Researcher: The target is the outer membrane lipoprotein Blc from Rhodobacterales, or possibly one domain of it, and the binder is a 91-residue minibinder.

Target sequence: MIFRTLAATALFALATAPAALADKYRDRDVPIAAVESLDVERYLGLWYEIARFPNWFEKGCAGVTAEYALREDGQISVVNTCRDGGLDGEVKQSEGVARVEAPGELSVTFVPWLPLPFVRGDYWVLDVTEGYDVAVVGNPKGSTGWILARTPQISDAQLAAAKSVLAGAGYDTSKLFYPQQPGN

Starting binder: PEFLKGLSRAEKEERLDKLRQILKVFQHIYDQEEIDPKDFSWQVLSFFDFYIIASDPDDFDISNPEQREKLAETMEELRELIAEAEAALSQ

The two are predicted to dock like this:
Amino acid sequence: MIFRTLAATALFALATAPAALADKYRDRDVPIAAVESLDVERYLGLWYEIARFPNWFEKGCAGVTAEYALREDGQISVVNTCRDGGLDGEVKQSEGVARVEAPGELSVTFVPWLPLPFVRGDYWVLDVTEGYDVAVVGNPKGSTGWILARTPQISDAQLAAAKSVLAGAGYDTSKLFYPQQPGN
Amino acid sequence: PEFLKGLSRAEKEERLDKLRQILKVFQHIYDQEEIDPKDFSWQVLSFFDFYIIASDPDDFDISNPEQREKLAETMEELRELIAEAEAALSQ
């Protein structure tokens, strides 16, 4: 009788364990690595979000794009654009700055002007196609990940290859969400 | 203050609003309260992806007393920045 009460209490406590451990999308015991080299100038320009692991800042976003440009200070400007609730929704835009930390490993902040210590988000290019037309992005924490493309749709073969990269980095690709894009 | 230098009045007001929103999100995290994304600008939400805040190798854990205290200290510094911005705009 006492044994049953303790088991129920322990199970309830485990169900309320820190949400940070429950929210990750990758097995961190699987190795993750960025590309060994990245041609930053070829990576610049407009990217469509083909797929995302759900995050609360993109909740309800459709038609999602990211645009990267070289700044005069050698860093990368980041302009993320979303349409709220559907392709006809209100345009939302966020501006940030990315810094290259190592080949294929970037860090991003959306408040570069804030003089407080703050955490920059990891942005690791896990793969980019030879033509720089499909990119796979993740982070070591496994809290975020994306499939990006130069076009709003990609072929089934391109999608399968991109998902295989994420799976090889330990991501559970069954958790991917596919936002609406123009022409679908 | 340096974070306002060279800005128009409208731009200073926008940064003050963003500082207030950032403090409000930190308060929700500190109090372990859910955040309604509709209450915040998308730029502030993009900053406060919980995983961006805790993207260093060590996970952020609000139940950890040292991390909780660091958040409280950061929130106090943020209140000071807000007060400086308010003073600069009250001319």

What is the site like?

Modeller: It combines strands with loops rich in aromatic residues. Binder helix 1 rests on target W113, helix 2 lies against target W56, F57 and F110, and helix 3 meets target P115 and L116. Every structure and binding verdict here comes from computation, with no experimental measurement behind it.

Researcher: Round 1 pairs R15M in helix 1 with F47L in helix 2. What happens?

Modeller: The model finds binding far less likely. Binder R15 lay against target W113 and binder F47 against target V111, but the variant cannot be placed reliably, and this round cannot separate the two mutations. The start remains the working design.

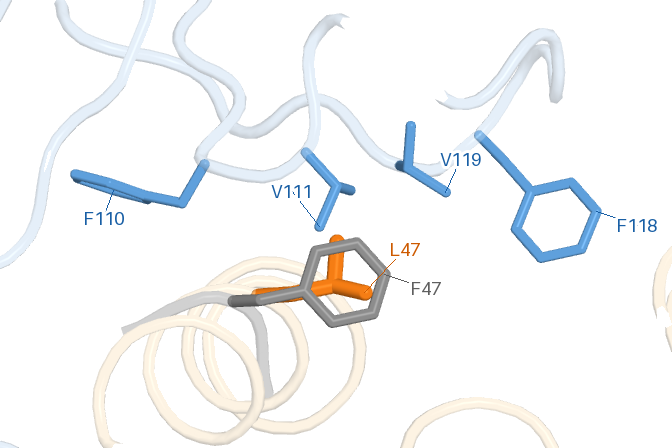
F47L is shown with target F110, V111, F118 and V119, with the old side chain gray, the new one orange and target residues blue. Each close-up shows one of several predicted models, with close polar atoms joined by dashes; the discussion ignores those that don't recur across predictions.

Researcher: What about F48L with L78Y?

Modeller: The predicted chance of binding stays about the same, so neither is kept. In helix 2, leucine gives up the phenylalanine's contact with target W56. In helix 3, tyrosine retains target L116 and adds L114. The loss and gain may offset each other.

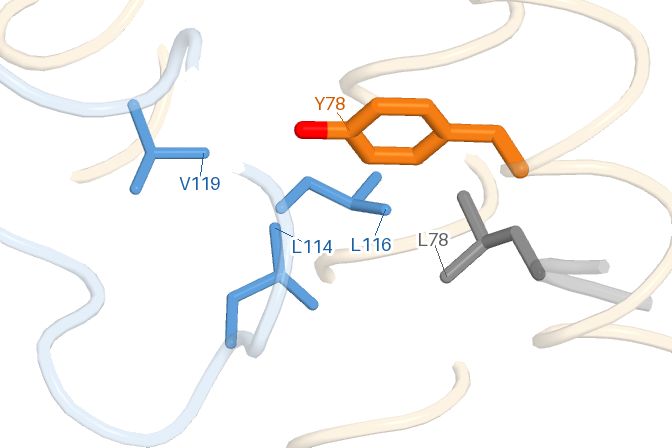
L78Y appears beside target L114, L116 and V119.

Researcher: And S55M, in helix 2?

Modeller: This variant is more likely to bind, by the model, and becomes the working design. Serine only grazed target V119, R120 and D122, and methionine has no consistent partner, so local contacts don't explain it. The benefit may be indirect: binder I35 now meets target L21, and binder Y51 meets target F118.

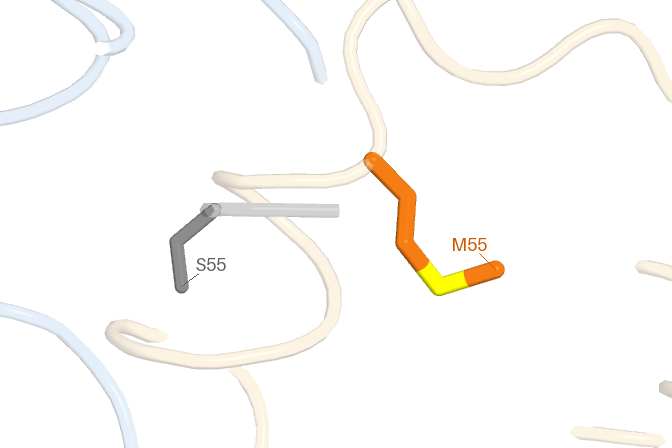
S55M is shown with the old binder laid onto the new pose and no target residue near enough to draw.

Researcher: Round 4 combines R15Y and S46E.

Modeller: Modelled binding becomes much less likely, and both are dropped. Binder R15 rested on target W113, while binder S46, in helix 2, hydrogen-bonded to target S94 and touched F110. No dependable arrangement emerges afterwards. Burying a charge beside an aromatic ring could be costly, but the tyrosine may also be responsible.

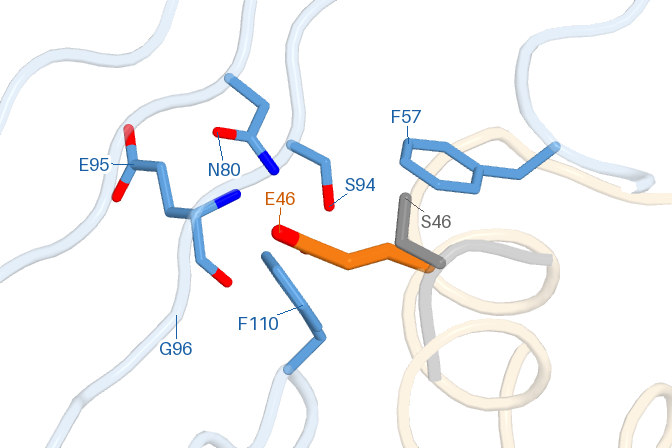
S46E is laid onto the earlier pose, among target F57, N80, S94, E95 and F110.

Researcher: How does K18V fare in helix 1?

Modeller: It makes binding more likely in the model and is carried forward. Both side chains touch target W113, but a compact, uncharged valine may suit the indole ring better. The binder also moves, losing contacts that include its W42 hydrogen bond to the backbone of target F57, so the cause is uncertain.

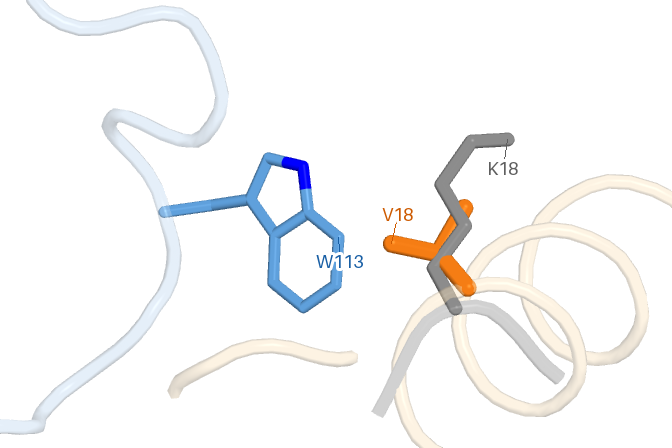
K18V is shown against target W113.

Researcher: Round 6 brings D49H and D56S.

Modeller: The pair is predicted more likely to bind, and both join the working design. In helix 2, aspartate 49 hydrogen-bonded to target N55 but sat near the like charge of target E58. Histidine instead nestles against target N55, F57 and W146. Binder loop position 56 trades a salt bridge with target R28 for a backbone hydrogen bond to target K141. Relief of repulsion is plausible, though neither mutation is tested alone.

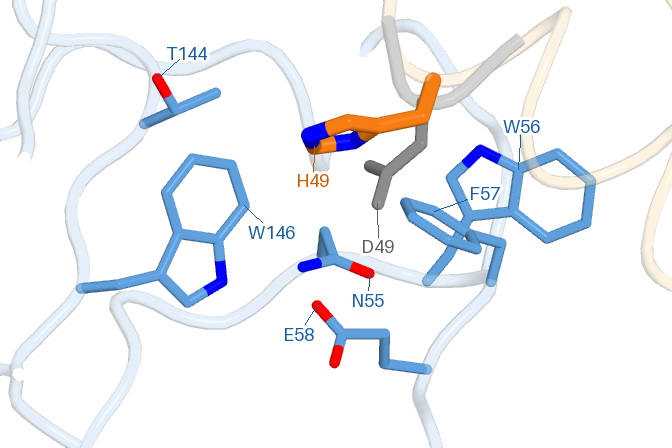
D49H is surrounded by target N55, W56, F57, E58, T144 and W146.

Researcher: What do S46A and I53E do in helix 2?

Modeller: They leave binding about as likely as before, by the model, and are not kept. Alanine loses the hydrogen bond to target S94 but touches F57 as well as F110. Glutamate, where isoleucine had no regular partner, hydrogen-bonds to target N139 and, through backbone, to K141. It also approaches negatively charged target D122, which may cancel the benefit.

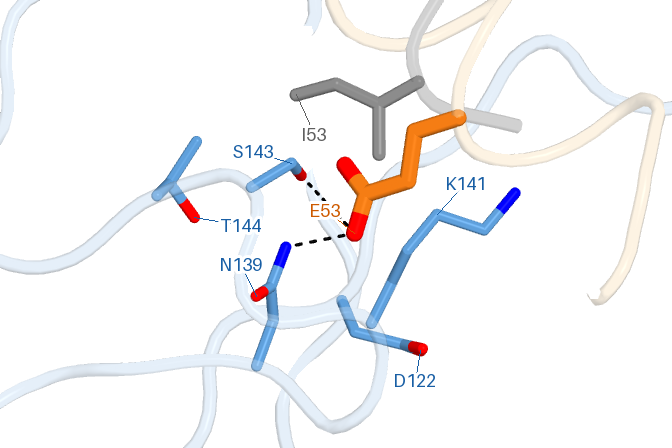
I53E appears with target D122, N139, K141, S143 and T144.

Researcher: Round 8 is M55S, restoring the serine.

Modeller: The model sees essentially no change in the likelihood of binding, and methionine stays. Serine brushes target F118, R120 and G121, where methionine had no lasting contact. The earlier advantage of methionine therefore seems to depend on the rest of the binder.

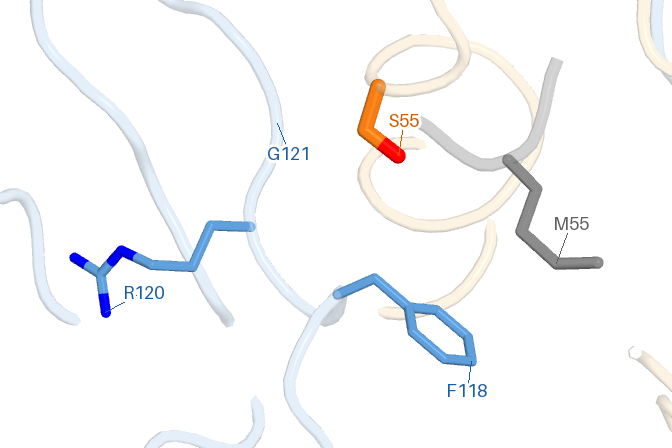
M55S is shown near target F118, R120 and G121, with the old binder laid onto the new pose.

Researcher: What about I35M together with F47L?

Modeller: That design is less likely to bind, by the model, and is set aside. Binder loop residue 35 moves from target W56 to L21, and residue 47 loses its hold on target V111 and L114. The binder shifts, and its W42 leaves target N80 and T81. Either mutation could contribute.

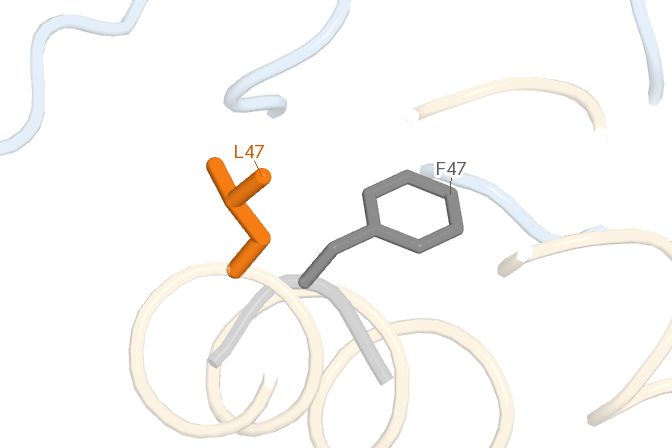
F47L is shown with the old binder laid onto the new pose and no target residue close enough to draw.

Researcher: And F47L alone?

Modeller: Predicted binding is far less likely, so phenylalanine stays. Leucine keeps target V111 but loses L114, and the binder moves, separating its W42 from target T81. This isolates the mutation and suggests that the larger, flat ring fills this hydrophobic patch in a way leucine cannot. The contacts don't explain why the drop is smaller alongside I35M.

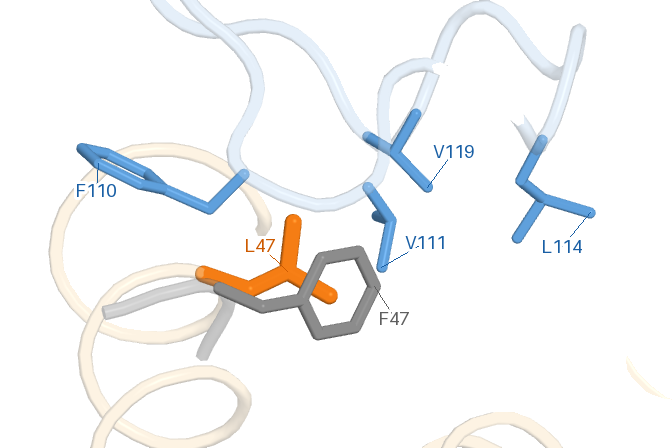
F47L sits among target F110, V111, L114 and V119.

Researcher: Round 11 makes D58E, in a binder loop.

Modeller: Binding comes out about equally likely in the model, and aspartate is retained. Its salt bridge with target R28 dwindles to a glancing contact with glutamate, which suggests that this bridge contributes little.

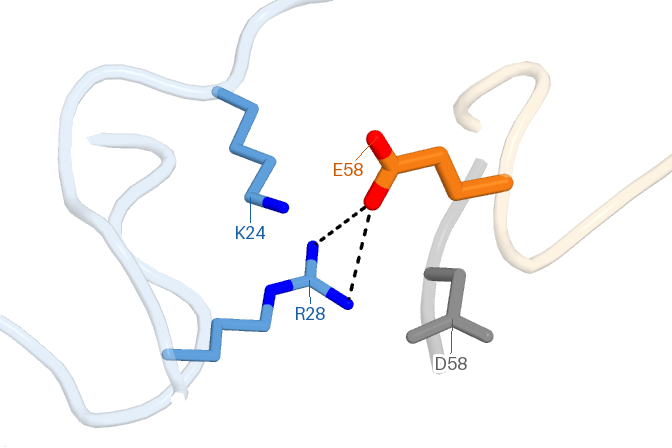
D58E is drawn with target K24 and R28.

Researcher: What follows from Q43F and S46F in helix 2?

Modeller: The model rates this variant much less likely to bind, so neither is adopted. Binder Q43 hydrogen-bonded to the backbone of target E95 and F110, whereas phenylalanine simply rests on V111. Binder position 46 exchanges its bond to target S94 for contact with F57. The binder shifts, and its W42 loses target N80 and T81. Lost polar bonds and added bulk are both plausible causes.

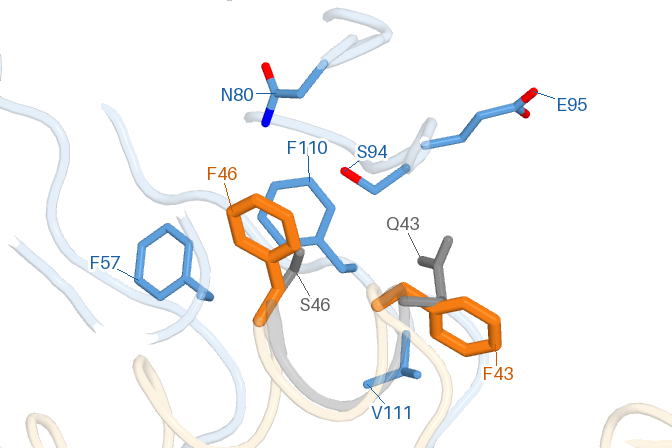
S46F and Q43F appear with target F57, N80, S94, E95, F110 and V111.

Researcher: And I35L?

Modeller: It is neither more nor less likely to bind, by the model, and isoleucine stays. Both isomers lie against target W56, so the position of the branch appears unimportant here.

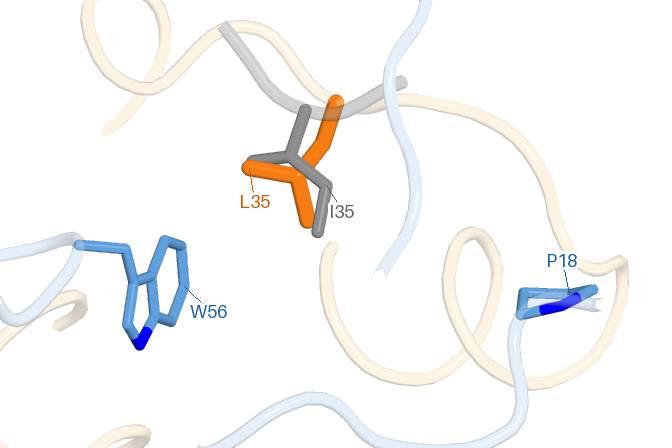
I35L is shown beside target P18 and W56.

Researcher: Round 14 is V18L.

Modeller: The predicted likelihood of binding falls, and the working design keeps valine. Leucine still meets target W113, but the binder repositions. Valine has now outranked both lysine and leucine, suggesting that a short side chain fits best and hydrophobicity alone is insufficient.

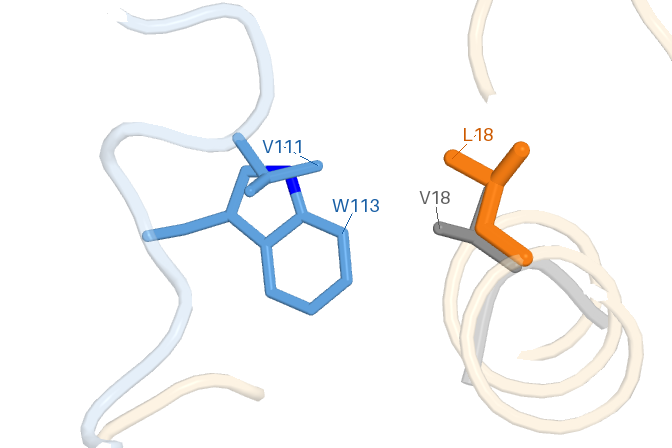
V18L appears next to target V111 and W113.

Researcher: How about S46I with H49W?

Modeller: The modelled prospect of binding holds level, so neither is taken up. Isoleucine gives up the hydrogen bond to target S94 and lies against F57 and F110. Tryptophan keeps target N55 and F57, loses W146 and reaches A22 and W56. Extra packing may just compensate for lost polar bonds, including that from binder Q43 to target E95.

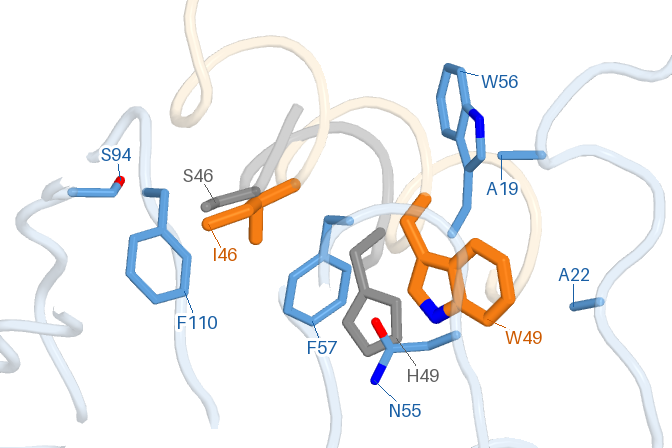
H49W and S46I are shown with target A22, N55, W56, F57, S94 and F110.

Researcher: Round 16 makes F48V in helix 2.

Modeller: By the model, binding is more likely, and valine enters the working design. Phenylalanine by now had no stable contact, whereas valine meets target W56. The binder resettles, bringing its V25 against target W56 too, although hydrogen bonds to target S94 and E95 disappear. A smaller residue may let the target's tryptophan fit between the helices. Leucine brought no such gain, though it came with another mutation in an earlier design.

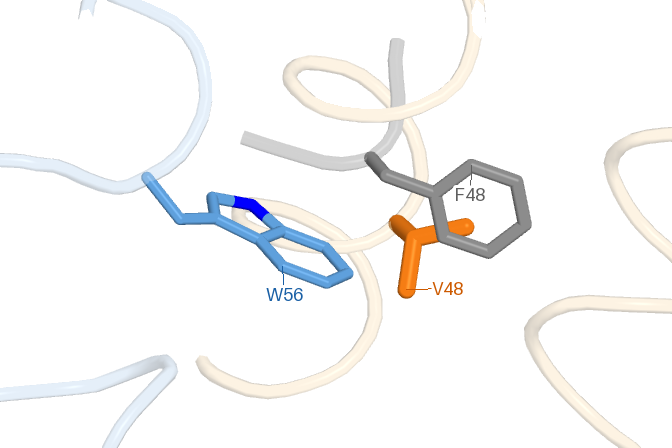
F48V is drawn beside target W56.

Researcher: What does I52V do, further along that helix?

Modeller: It makes no real difference to the predicted chance of binding and is not kept. Isoleucine had no persistent contact and valine only skims target L21 and A22, so there seems to be little at stake.

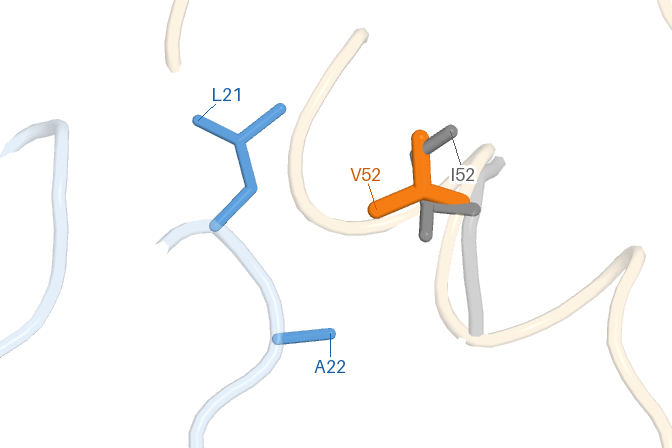
I52V appears near target L21 and A22.

Researcher: Round 18 combines F50I in helix 2 and E77R in helix 3.

Modeller: Together they are more likely to bind, according to the model, and both are kept. Binder residue 50 retains target F110 and G121 while exchanging F57 and T144 for V119 and R120. Binder residue 77 touches target L116 with either charge. Binder Y51 and M55 gain target F118, and binder T74 gains target L116. A closer fit along that target loop may explain the result, but neither mutation can take the credit alone.

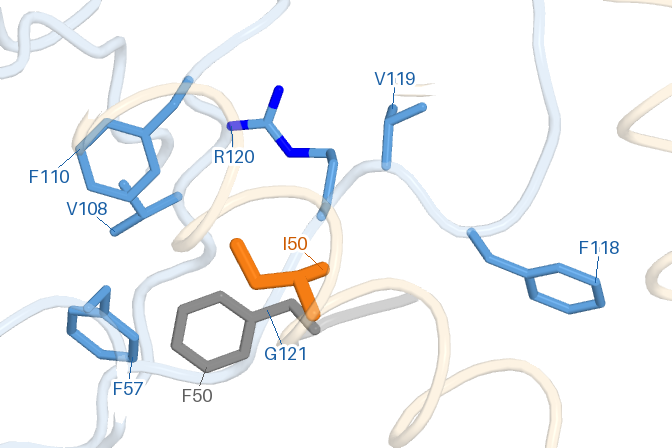
F50I is shown among target F57, V108, F110, F118, V119, R120 and G121.

Researcher: Which design ranks best overall?

Modeller: The one carrying K18V, F48V, D49H, F50I, S55M, D56S and E77R. The model finds it far more likely to bind than the start and predicts its interface with confidence.

Final binder: PEFLKGLSRAEKEERLDVLRQILKVFQHIYDQEEIDPKDFSWQVLSFVHIYIIAMSPDDFDISNPEQREKLAETMERLRELIAEAEAALSQ

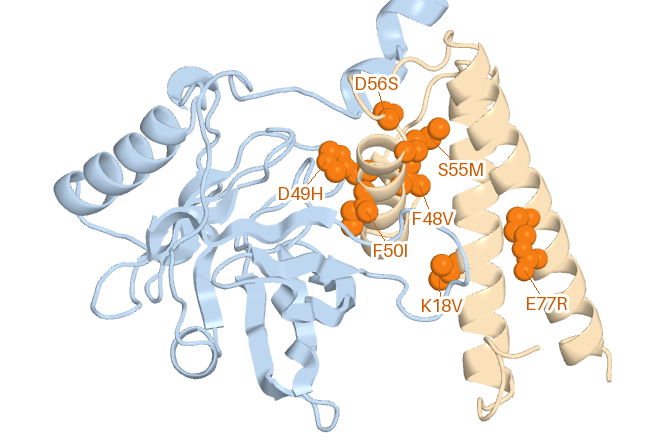
The whole final complex has the target in pale blue and the binder in pale orange, with side chains that differ from the start as orange spheres.

Researcher: So what does this target want from a binder?

Modeller: The predictions favor a mostly hydrophobic helix 2 with a few polar contacts. Binder W42, never varied, lies against target F57 and the strands around N80 and S94, while binder Q43 hydrogen-bonds to the backbone of target F110. The clearest preferences are phenylalanine at binder 47, against target V111 and L114, and valine at binder 18 and 48, against target W113 and W56 respectively.

Histidine at binder 49, isoleucine at 50, serine at 56 and arginine at 77 are favored as members of pairs. Helix 3 covers target L116, while binder positions 35, 52 and 58 tolerate conservative swaps.

The predictions argue against leucine at binder 47 or 18. With less certainty, they discourage acidic side chains near target E58 or D122, and replacing binder R15 or Q43. Binder 46 accepts serine, alanine or isoleucine, but glutamate and phenylalanine appear there only in pairs predicted far less likely to bind.